The binder covers a patch of helices and loops on its target, a GST N-terminal domain-containing protein. This surface mixes aromatic rings, several serines, a histidine, a few basic side chains and a run of aspartates.

Target sequence: MGRSTEMVLYQAEWCSYCARVRKKMTDLLLDYKTVNVPYSHAERHEVKAASGQTSIPVLVDGDVVLDDDDDIIPYLERKYGAGAQAAS

The starting design is a helical minibinder of 94 residues: MLEELKERFEKLAEEEGDEEYKKYLEEVLEAAENKEKAEKMSDKKAQQAAAEILFAMGVKPPEMSEEEKEEFLEKVKENLPEKLVEAVEEVLFS

Modelled complex:
Amino acid sequence: MGRSTEMVLYQAEWCSYCARVRKKMTDLLLDYKTVNVPYSHAERHEVKAASGQTSIPVLVDGDVVLDDDDDIIPYLERKYGAGAQAAS
Amino acid sequence: MLEELKERFEKLAEEEGDEEYKKYLEEVLEAAENKEKAEKMSDKKAQQAAAEILFAMGVKPPEMSEEEKEEFLEKVKENLPEKLVEAVEEVLFS
């Protein structure tokens, strides 16, 4: 059990950028909790509380909060990818 | 469709009372009304706008048949700039 179990992904099935993040997490065999968000930005209070904005995807990994799939995916690869152990 | 969308956005903004949300809805409507503004949206922003448009129009994709989705998409193609049409199609058929 070397994987984080506290990661939270705010996402929706229809969101292709969320799908990119989900695929990366699956490829890395990461466990995470999803928070499924409604279509309307007005109803995304938890996303706003977590990240200060209402767009998805948003990843929370402990103290790290990232709100752009283009930032999230490299972060996951750096921290949890095969190269992460080599960098130690 | 544009006039109905505007009316629905105005109602949503009034109901929520949130100035940031109201500004967001105004930006979405401006893009829906203006091809050049729509083309300047990132693909991500266009997808977010599409989700809001579906919500405002009372469209619930999981409850729709493929025929109903195609019919709605044809209406969208007739009324919205292509950037938003593509985004709506993506969300609608996900």
């Amino acid at each position: 059990m070397g994987r984080s179990t506290e990661m939270v992904l705010y996402q929706a099935e229809w969101c292709s950028y969320c799908a990119r993040v989900r695929k990366k997490m699956t490829d890395l065999l990461l466990d995470y909790k999803t928070v499924n968000v409604p279509y309307s930005h007005a109803e995304r209070h938890e996303v706003k509380a977590a990240s200060g904005q209402t767009s998805i995807p948003v990843l929370v990994d402990g103290d790290v909060v990232l709100d752009d799939d283009d930032d999230i995916i490299p972060y996951l690869e750096r921290k949890y990818g095969a190269g992460a152990q080599a960098a130690s | 469709m544009l006039e109905e969308l505007k009316e629905r956005f105005e109602k949503l903004a009034e109901e929520e009372g949130d100035e940031e949300y109201k500004k967001y809805l105004e930006e979405v409507l401006e893009a829906a009304e203006n091809k050049e503004k729509a083309e300047k949206m990132s693909d991500k922003k266009a997808q977010q706008a599409a989700a809001e448009i579906l919500f405002a129009m009372g469209v619930k994709p999981p409850e729709m048949s493929e025929e109903e989705k195609e019919e709605f998409l044809e209406k969208v193609k007739e009324n919205l700039p292509e950037k938003l049409v593509e985004a709506v199609e993506e969300v609608l058929f996900s």

All the structures and binding outcomes here are computed, and none is measured. Each trial makes one swap in the template, meaning the best design so far, and a swap is carried forward only if it improves on that template.

## Trial 1: V91L

Suppose you are thinking of ordering the V91L variant: does it bind better or worse than the starting design? Far worse, in the prediction. Val91, on binder helix 6, rests against the target's Trp14 and Tyr39, but with leucine the binder cannot be placed reliably on the target. The slightly longer, differently branched side chain may not fit beside those rings.

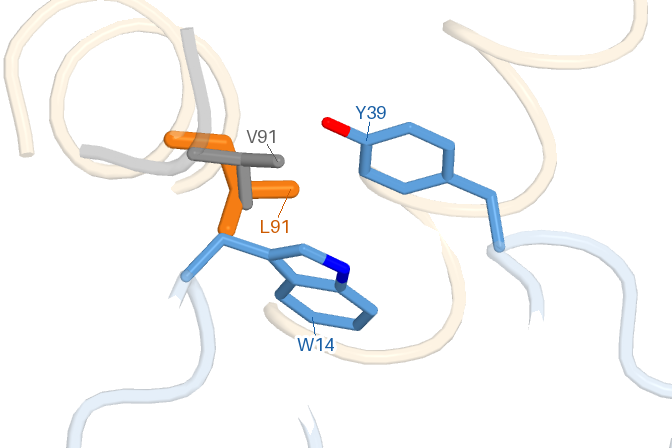
V91L beside target Trp14 and Tyr39, with the old side chain gray, the new one orange and target residues blue. In every panel, a dashed line is a polar contact in that particular model; the text counts only contacts that most of the models share.

## Trial 2: F55H

What is the likely effect of F55H? A predicted gain in binding, so His55 joins the template. On binder helix 4, phenylalanine lies against the target's Ser40 and Glu43, while histidine touches only Ser40. No new contact explains the gain, though a smaller, polar ring may suit these polar neighbours better.

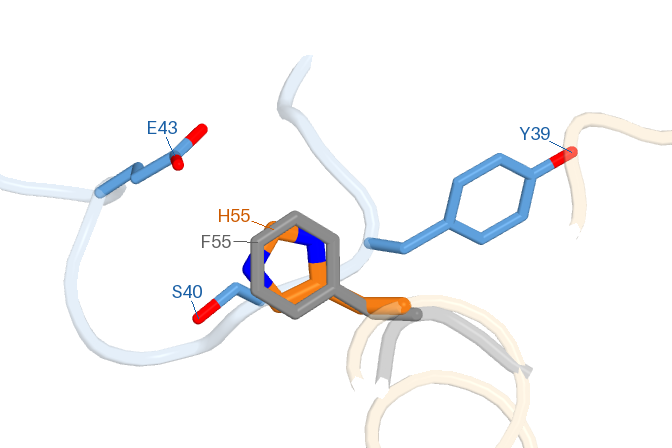
F55H beside target Tyr39, Ser40 and Glu43.

## Trial 3: K44M

For binding to the target, is K44M an upgrade or a downgrade? A predicted downgrade. Lys44, on binder helix 4, leans on the target's Tyr17 and forms salt bridges with its Asp68, Asp69 and Asp70. Methionine still meets Tyr17 and adds a backbone hydrogen bond to it, while binder Gln47 gains one to the backbone of target Ser16. These apparently cannot replace the lost charge pairing.

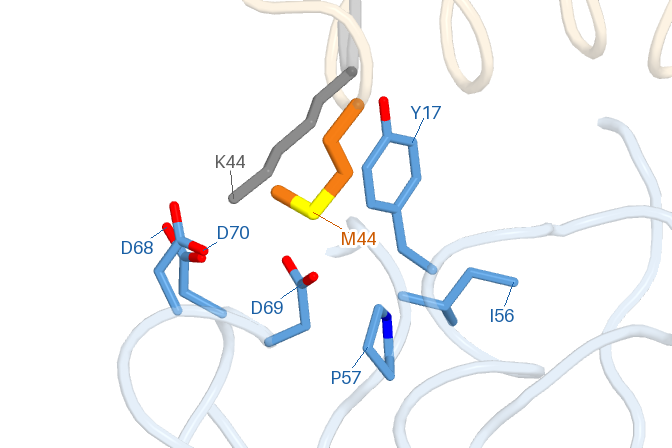
K44M near target Tyr17, Asp68, Asp69 and Asp70.

## Trial 4: Q47I

Does Q47I make the binder stickier? No, it is modelled as about equally sticky, and the template keeps Gln47. This helix 4 glutamine touches the target's Trp14, Cys15 and Tyr17 and hydrogen bonds to its Ser16. Isoleucine retains only the aromatic contacts, while binder Gln48 gains a hydrogen bond to the backbone of target Ile56. The losses and gains may roughly cancel.

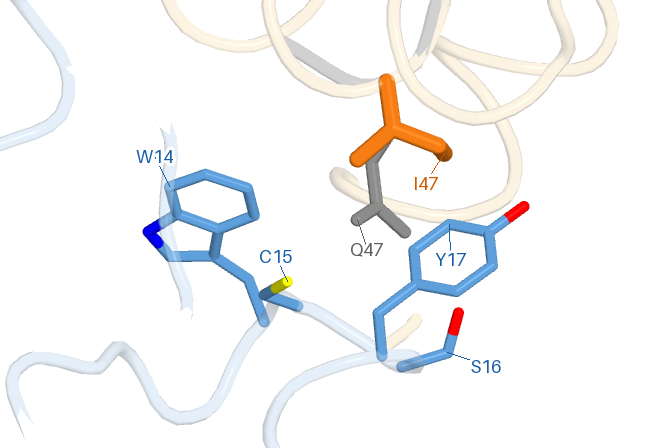
Q47I among target Trp14, Cys15, Ser16 and Tyr17.

## Trial 5: P62S

Is the P62S variant a weaker or stronger partner for the target? Weaker, the prediction suggests. Pro62, in a binder loop, only grazes the target's Tyr39, and serine makes no lasting contact. So small a change in contacts explains little, but proline restricts the backbone and may help hold the loop in shape.

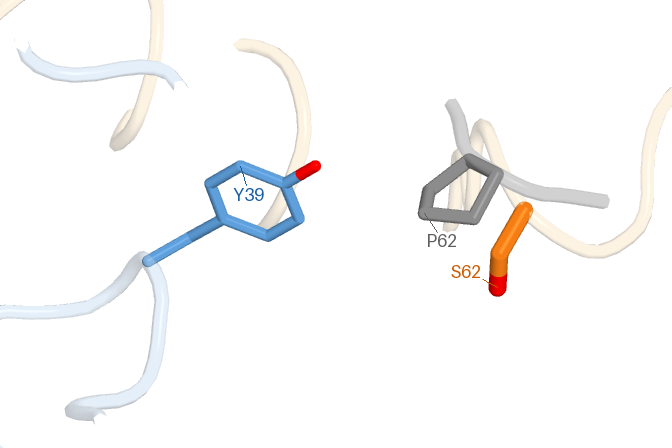
P62S near target Tyr39.

## Trial 6: D43W

Would a D43W variant bind better or worse than the template? Worse; predicted binding drops. At this helix 4 position, aspartate and tryptophan alike merely brush the target's Tyr17. The large ring finds no new partner, and the contacts leave the drop unexplained.

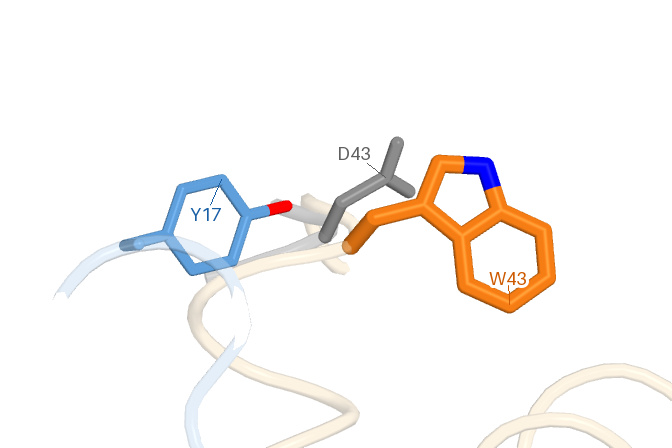
D43W near target Tyr17.

## Trial 7: E52Q

What is E52Q likely to do? It is expected to weaken binding. Glu52, on binder helix 4, sits against the target's Ser40 and hydrogen bonds both to it and to the backbone of target His41. Glutamine keeps only the backbone bond. Since the two side chains are nearly the same size, the difference probably lies in the carboxylate, a stronger hydrogen bond acceptor than an amide.

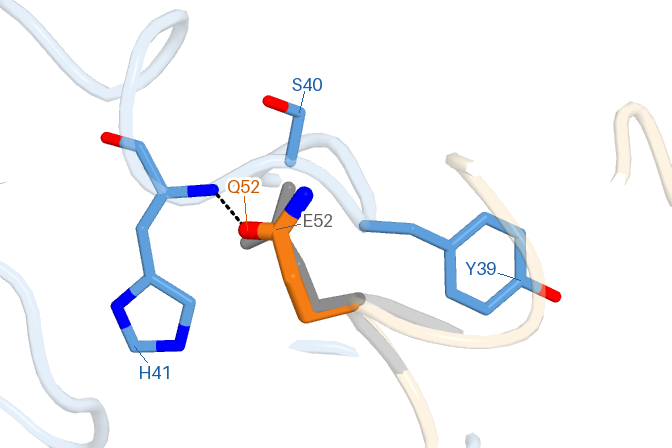
E52Q beside target Tyr39, Ser40 and His41.

## Trial 8: E52V

Is E52V, at the same position, an upgrade or a downgrade? A large downgrade in computed binding. Where glutamate engages the target's Ser40 and His41 backbone, valine yields no trustworthy bound arrangement. Its short, nonpolar side chain cannot form those hydrogen bonds, which is a plausible cause.

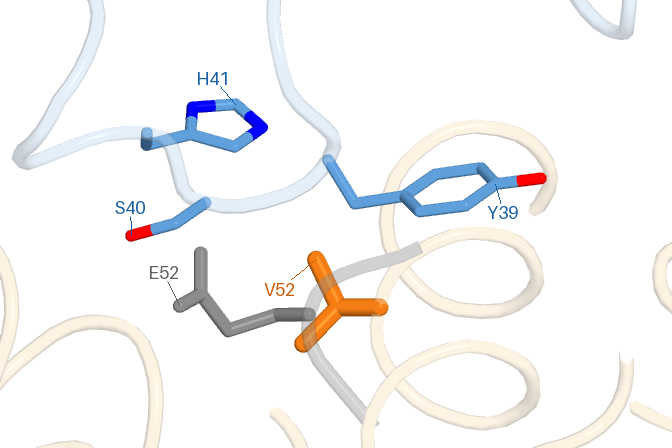
E52V beside target Tyr39, Ser40 and His41.

## Trial 9: Q47F

Does Q47F make the binder stickier? No, it is predicted to be far less sticky. Binder Gln47 nestles against the target stretch from Trp14 to Tyr17, but with phenylalanine the modelled complex is too uncertain to read. Given that isoleucine is tolerated here, the trouble is more likely the ring's bulk and shape than its lack of polarity.

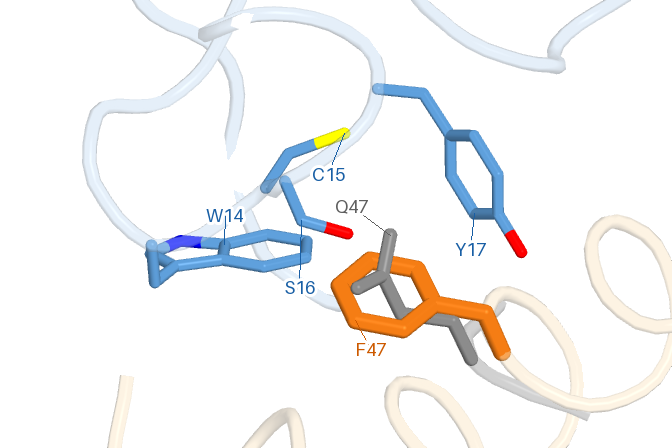
Q47F among target Trp14, Cys15, Ser16 and Tyr17.

## Trial 10: K44A

Is the K44A variant a weaker or stronger partner? Much weaker, as modelled. Alanine still touches the target's Tyr17, and binder Gln47 again gains a bond to the backbone of target Ser16, but the salt bridges to the target's aspartates disappear. Alanine gives up length as well as charge, which may be why it costs more than methionine.

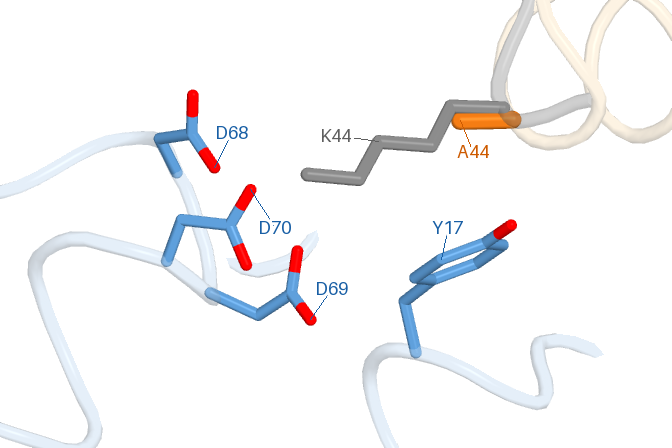
K44A near target Tyr17, Asp68, Asp69 and Asp70.

## Trial 11: P61L

If you order the P61L variant, should you expect better or worse binding? Far worse; predicted binding falls sharply. Pro61, in a binder loop, lies against the target's Tyr39, and the leucine variant has no dependable placement on the target. Proline rings often pair well with aromatic rings, so the swap may sacrifice both that fit and the loop's stiffness.

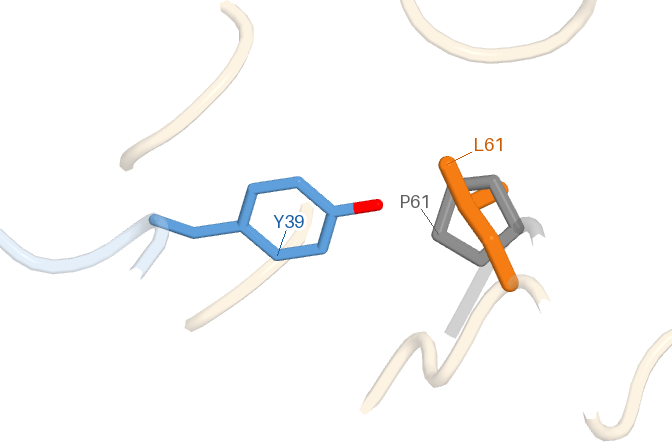
P61L beside target Tyr39.

## Trial 12: Q48E

What is the likely effect of Q48E? A gain in computed binding, and Glu48 enters the template. On binder helix 4, glutamine hydrogen bonds to the target's His41 and Arg44 and rests against its His41 and Ser55. Glutamate keeps the His41 and Ser55 contacts, forms a salt bridge with Arg44 and bonds to the backbone of target Ile56. Binder Gln47 also gains a bond to the backbone of target Ser16. Adding a negative charge beside arginine, with little change in shape, probably drives the gain.

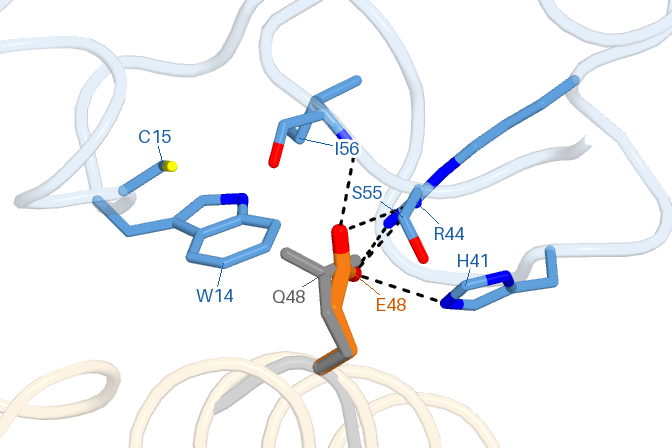
Q48E among target His41, Arg44, Ser55 and Ile56.

## Trial 13: E52G

Is E52G an upgrade or a downgrade for binding? A steep predicted downgrade. Glycine loses glutamate's hydrogen bonds to the target's Ser40 and His41 backbone and only skims its Tyr39. Binder Tyr21 also loses its bond to Ser40. Removing the side chain seems to loosen this part of the interface, and glycine may destabilize the helix too.

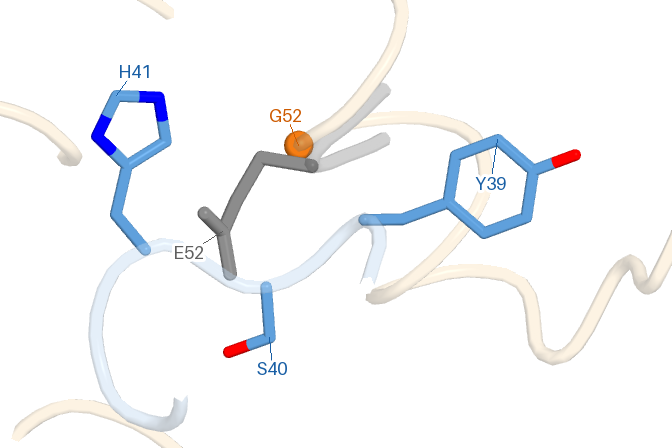
E52G beside target Tyr39, Ser40 and His41.

## Trial 14: V91A

Does V91A make the binder stickier? No, far less sticky in the prediction. Valine reaches the target's Trp14 and Tyr39, whereas alanine holds no consistent contact. With leucine also faring badly, this position appears to need something close to valine's size and shape.

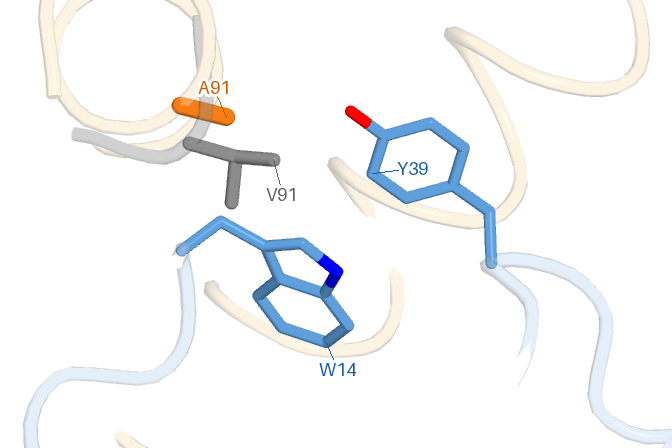
V91A beside target Trp14 and Tyr39.

## Trial 15: K44W

Does K44W make a weaker or stronger partner? Weaker, by the computed result. Tryptophan lies against the target's Tyr17 and Ser55 and makes backbone hydrogen bonds with its Tyr17 and Ile56, but lysine's salt bridges are gone. As with methionine, a large neutral side chain seems to make up only part of what the charge provides.

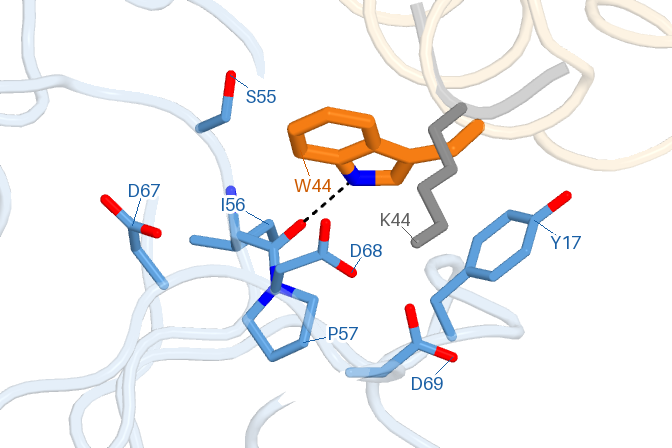
K44W among target Tyr17, Ser55, Ile56, Asp68 and Asp69.

## Trial 16: Y21M

Would a Y21M variant bind better or worse than the template? Neither; predicted binding is about the same, so Tyr21 stays. On binder helix 2, tyrosine hydrogen bonds to the target's Ser40 and touches its His41 and Ala42. Methionine loses the bond but keeps the packing, and binder Leu12 now meets Ala42. The bond may be dispensable, or the new contact may offset it.

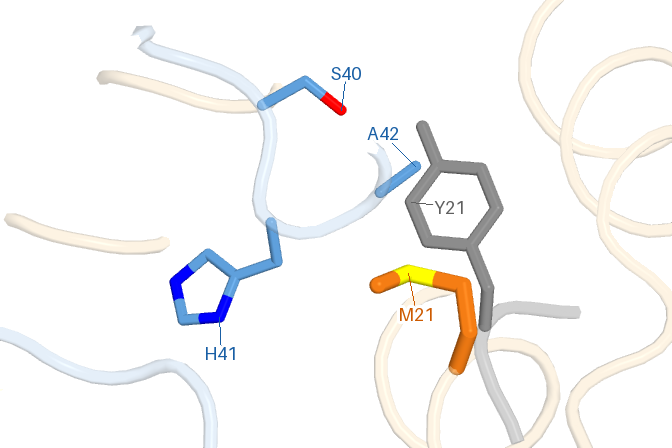
Y21M beside target Ser40, His41 and Ala42.

## Trial 17: Y24F

What is Y24F likely to do? It is predicted to improve binding, and the template takes Phe24. Tyrosine, on binder helix 2, both presses against the target's His41 and hydrogen bonds to it; phenylalanine keeps just the packing. The contacts alone do not explain the gain. Perhaps the hydroxyl fails to repay the cost of leaving water, since binder Glu48 also bonds to His41.

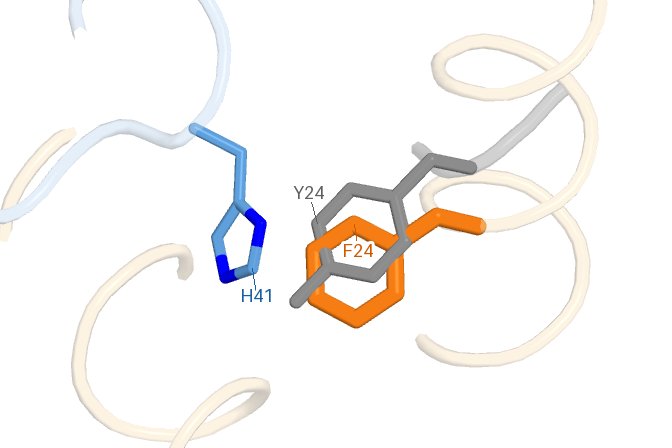
Y24F beside target His41.

## Trial 18: E48T

Is E48T an upgrade or a downgrade? A downgrade in modelled binding, so Glu48 remains. Threonine preserves the hydrogen bond and packing with the target's His41 but loses its Arg44, Ser55 and Ile56 contacts. A short, neutral side chain presumably lacks both the reach and the charge to engage them.

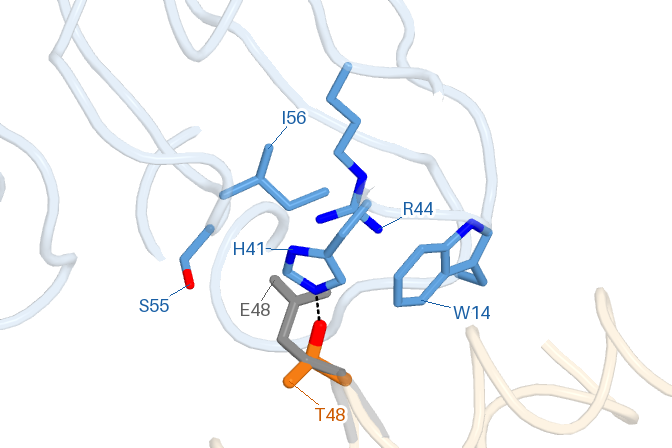
E48T among target His41, Arg44, Ser55 and Ile56.

## What this target wants

The best design overall carries F55H, Q48E and Y24F and is predicted to bind far better than the start, with a confidently modelled interface: MLEELKERFEKLAEEEGDEEYKKFLEEVLEAAENKEKAEKMSDKKAQEAAAEILHAMGVKPPEMSEEEKEEFLEKVKENLPEKLVEAVEEVLFS

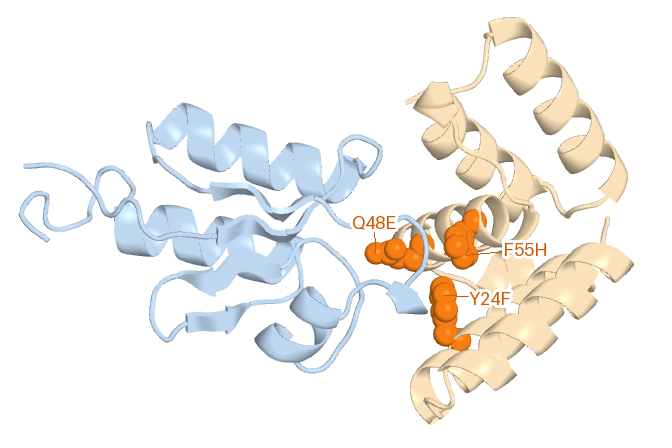
The final complex, with the target pale blue, the binder pale orange and the side chains changed by Y24F, Q48E and F55H as orange spheres.

The predictions favor a binder whose helix 4 matches the target's charges and hydrogen bond donors. Binder position 44 wants a long, positive side chain for target Asp68, Asp69 and Asp70. Position 48 does best with glutamate, facing target Arg44 and His41, as does position 52, facing target Ser40 and the His41 backbone. Every neutral alternative tried at these positions does worse.

Around the target's Trp14, Tyr17 and Tyr39, the predictions favor a close fit: valine at binder position 91, prolines at 61 and 62, and glutamine or isoleucine at 47. Near the target's Ser40 and His41, they prefer histidine to phenylalanine at binder position 55 and phenylalanine to tyrosine at 24, while 21 accepts tyrosine or methionine.

The swaps to avoid, on these predictions, are those that remove the binder's charges at 44, 48 or 52, resize Val91, replace either proline, or put a bulky aromatic ring at 43 or 47.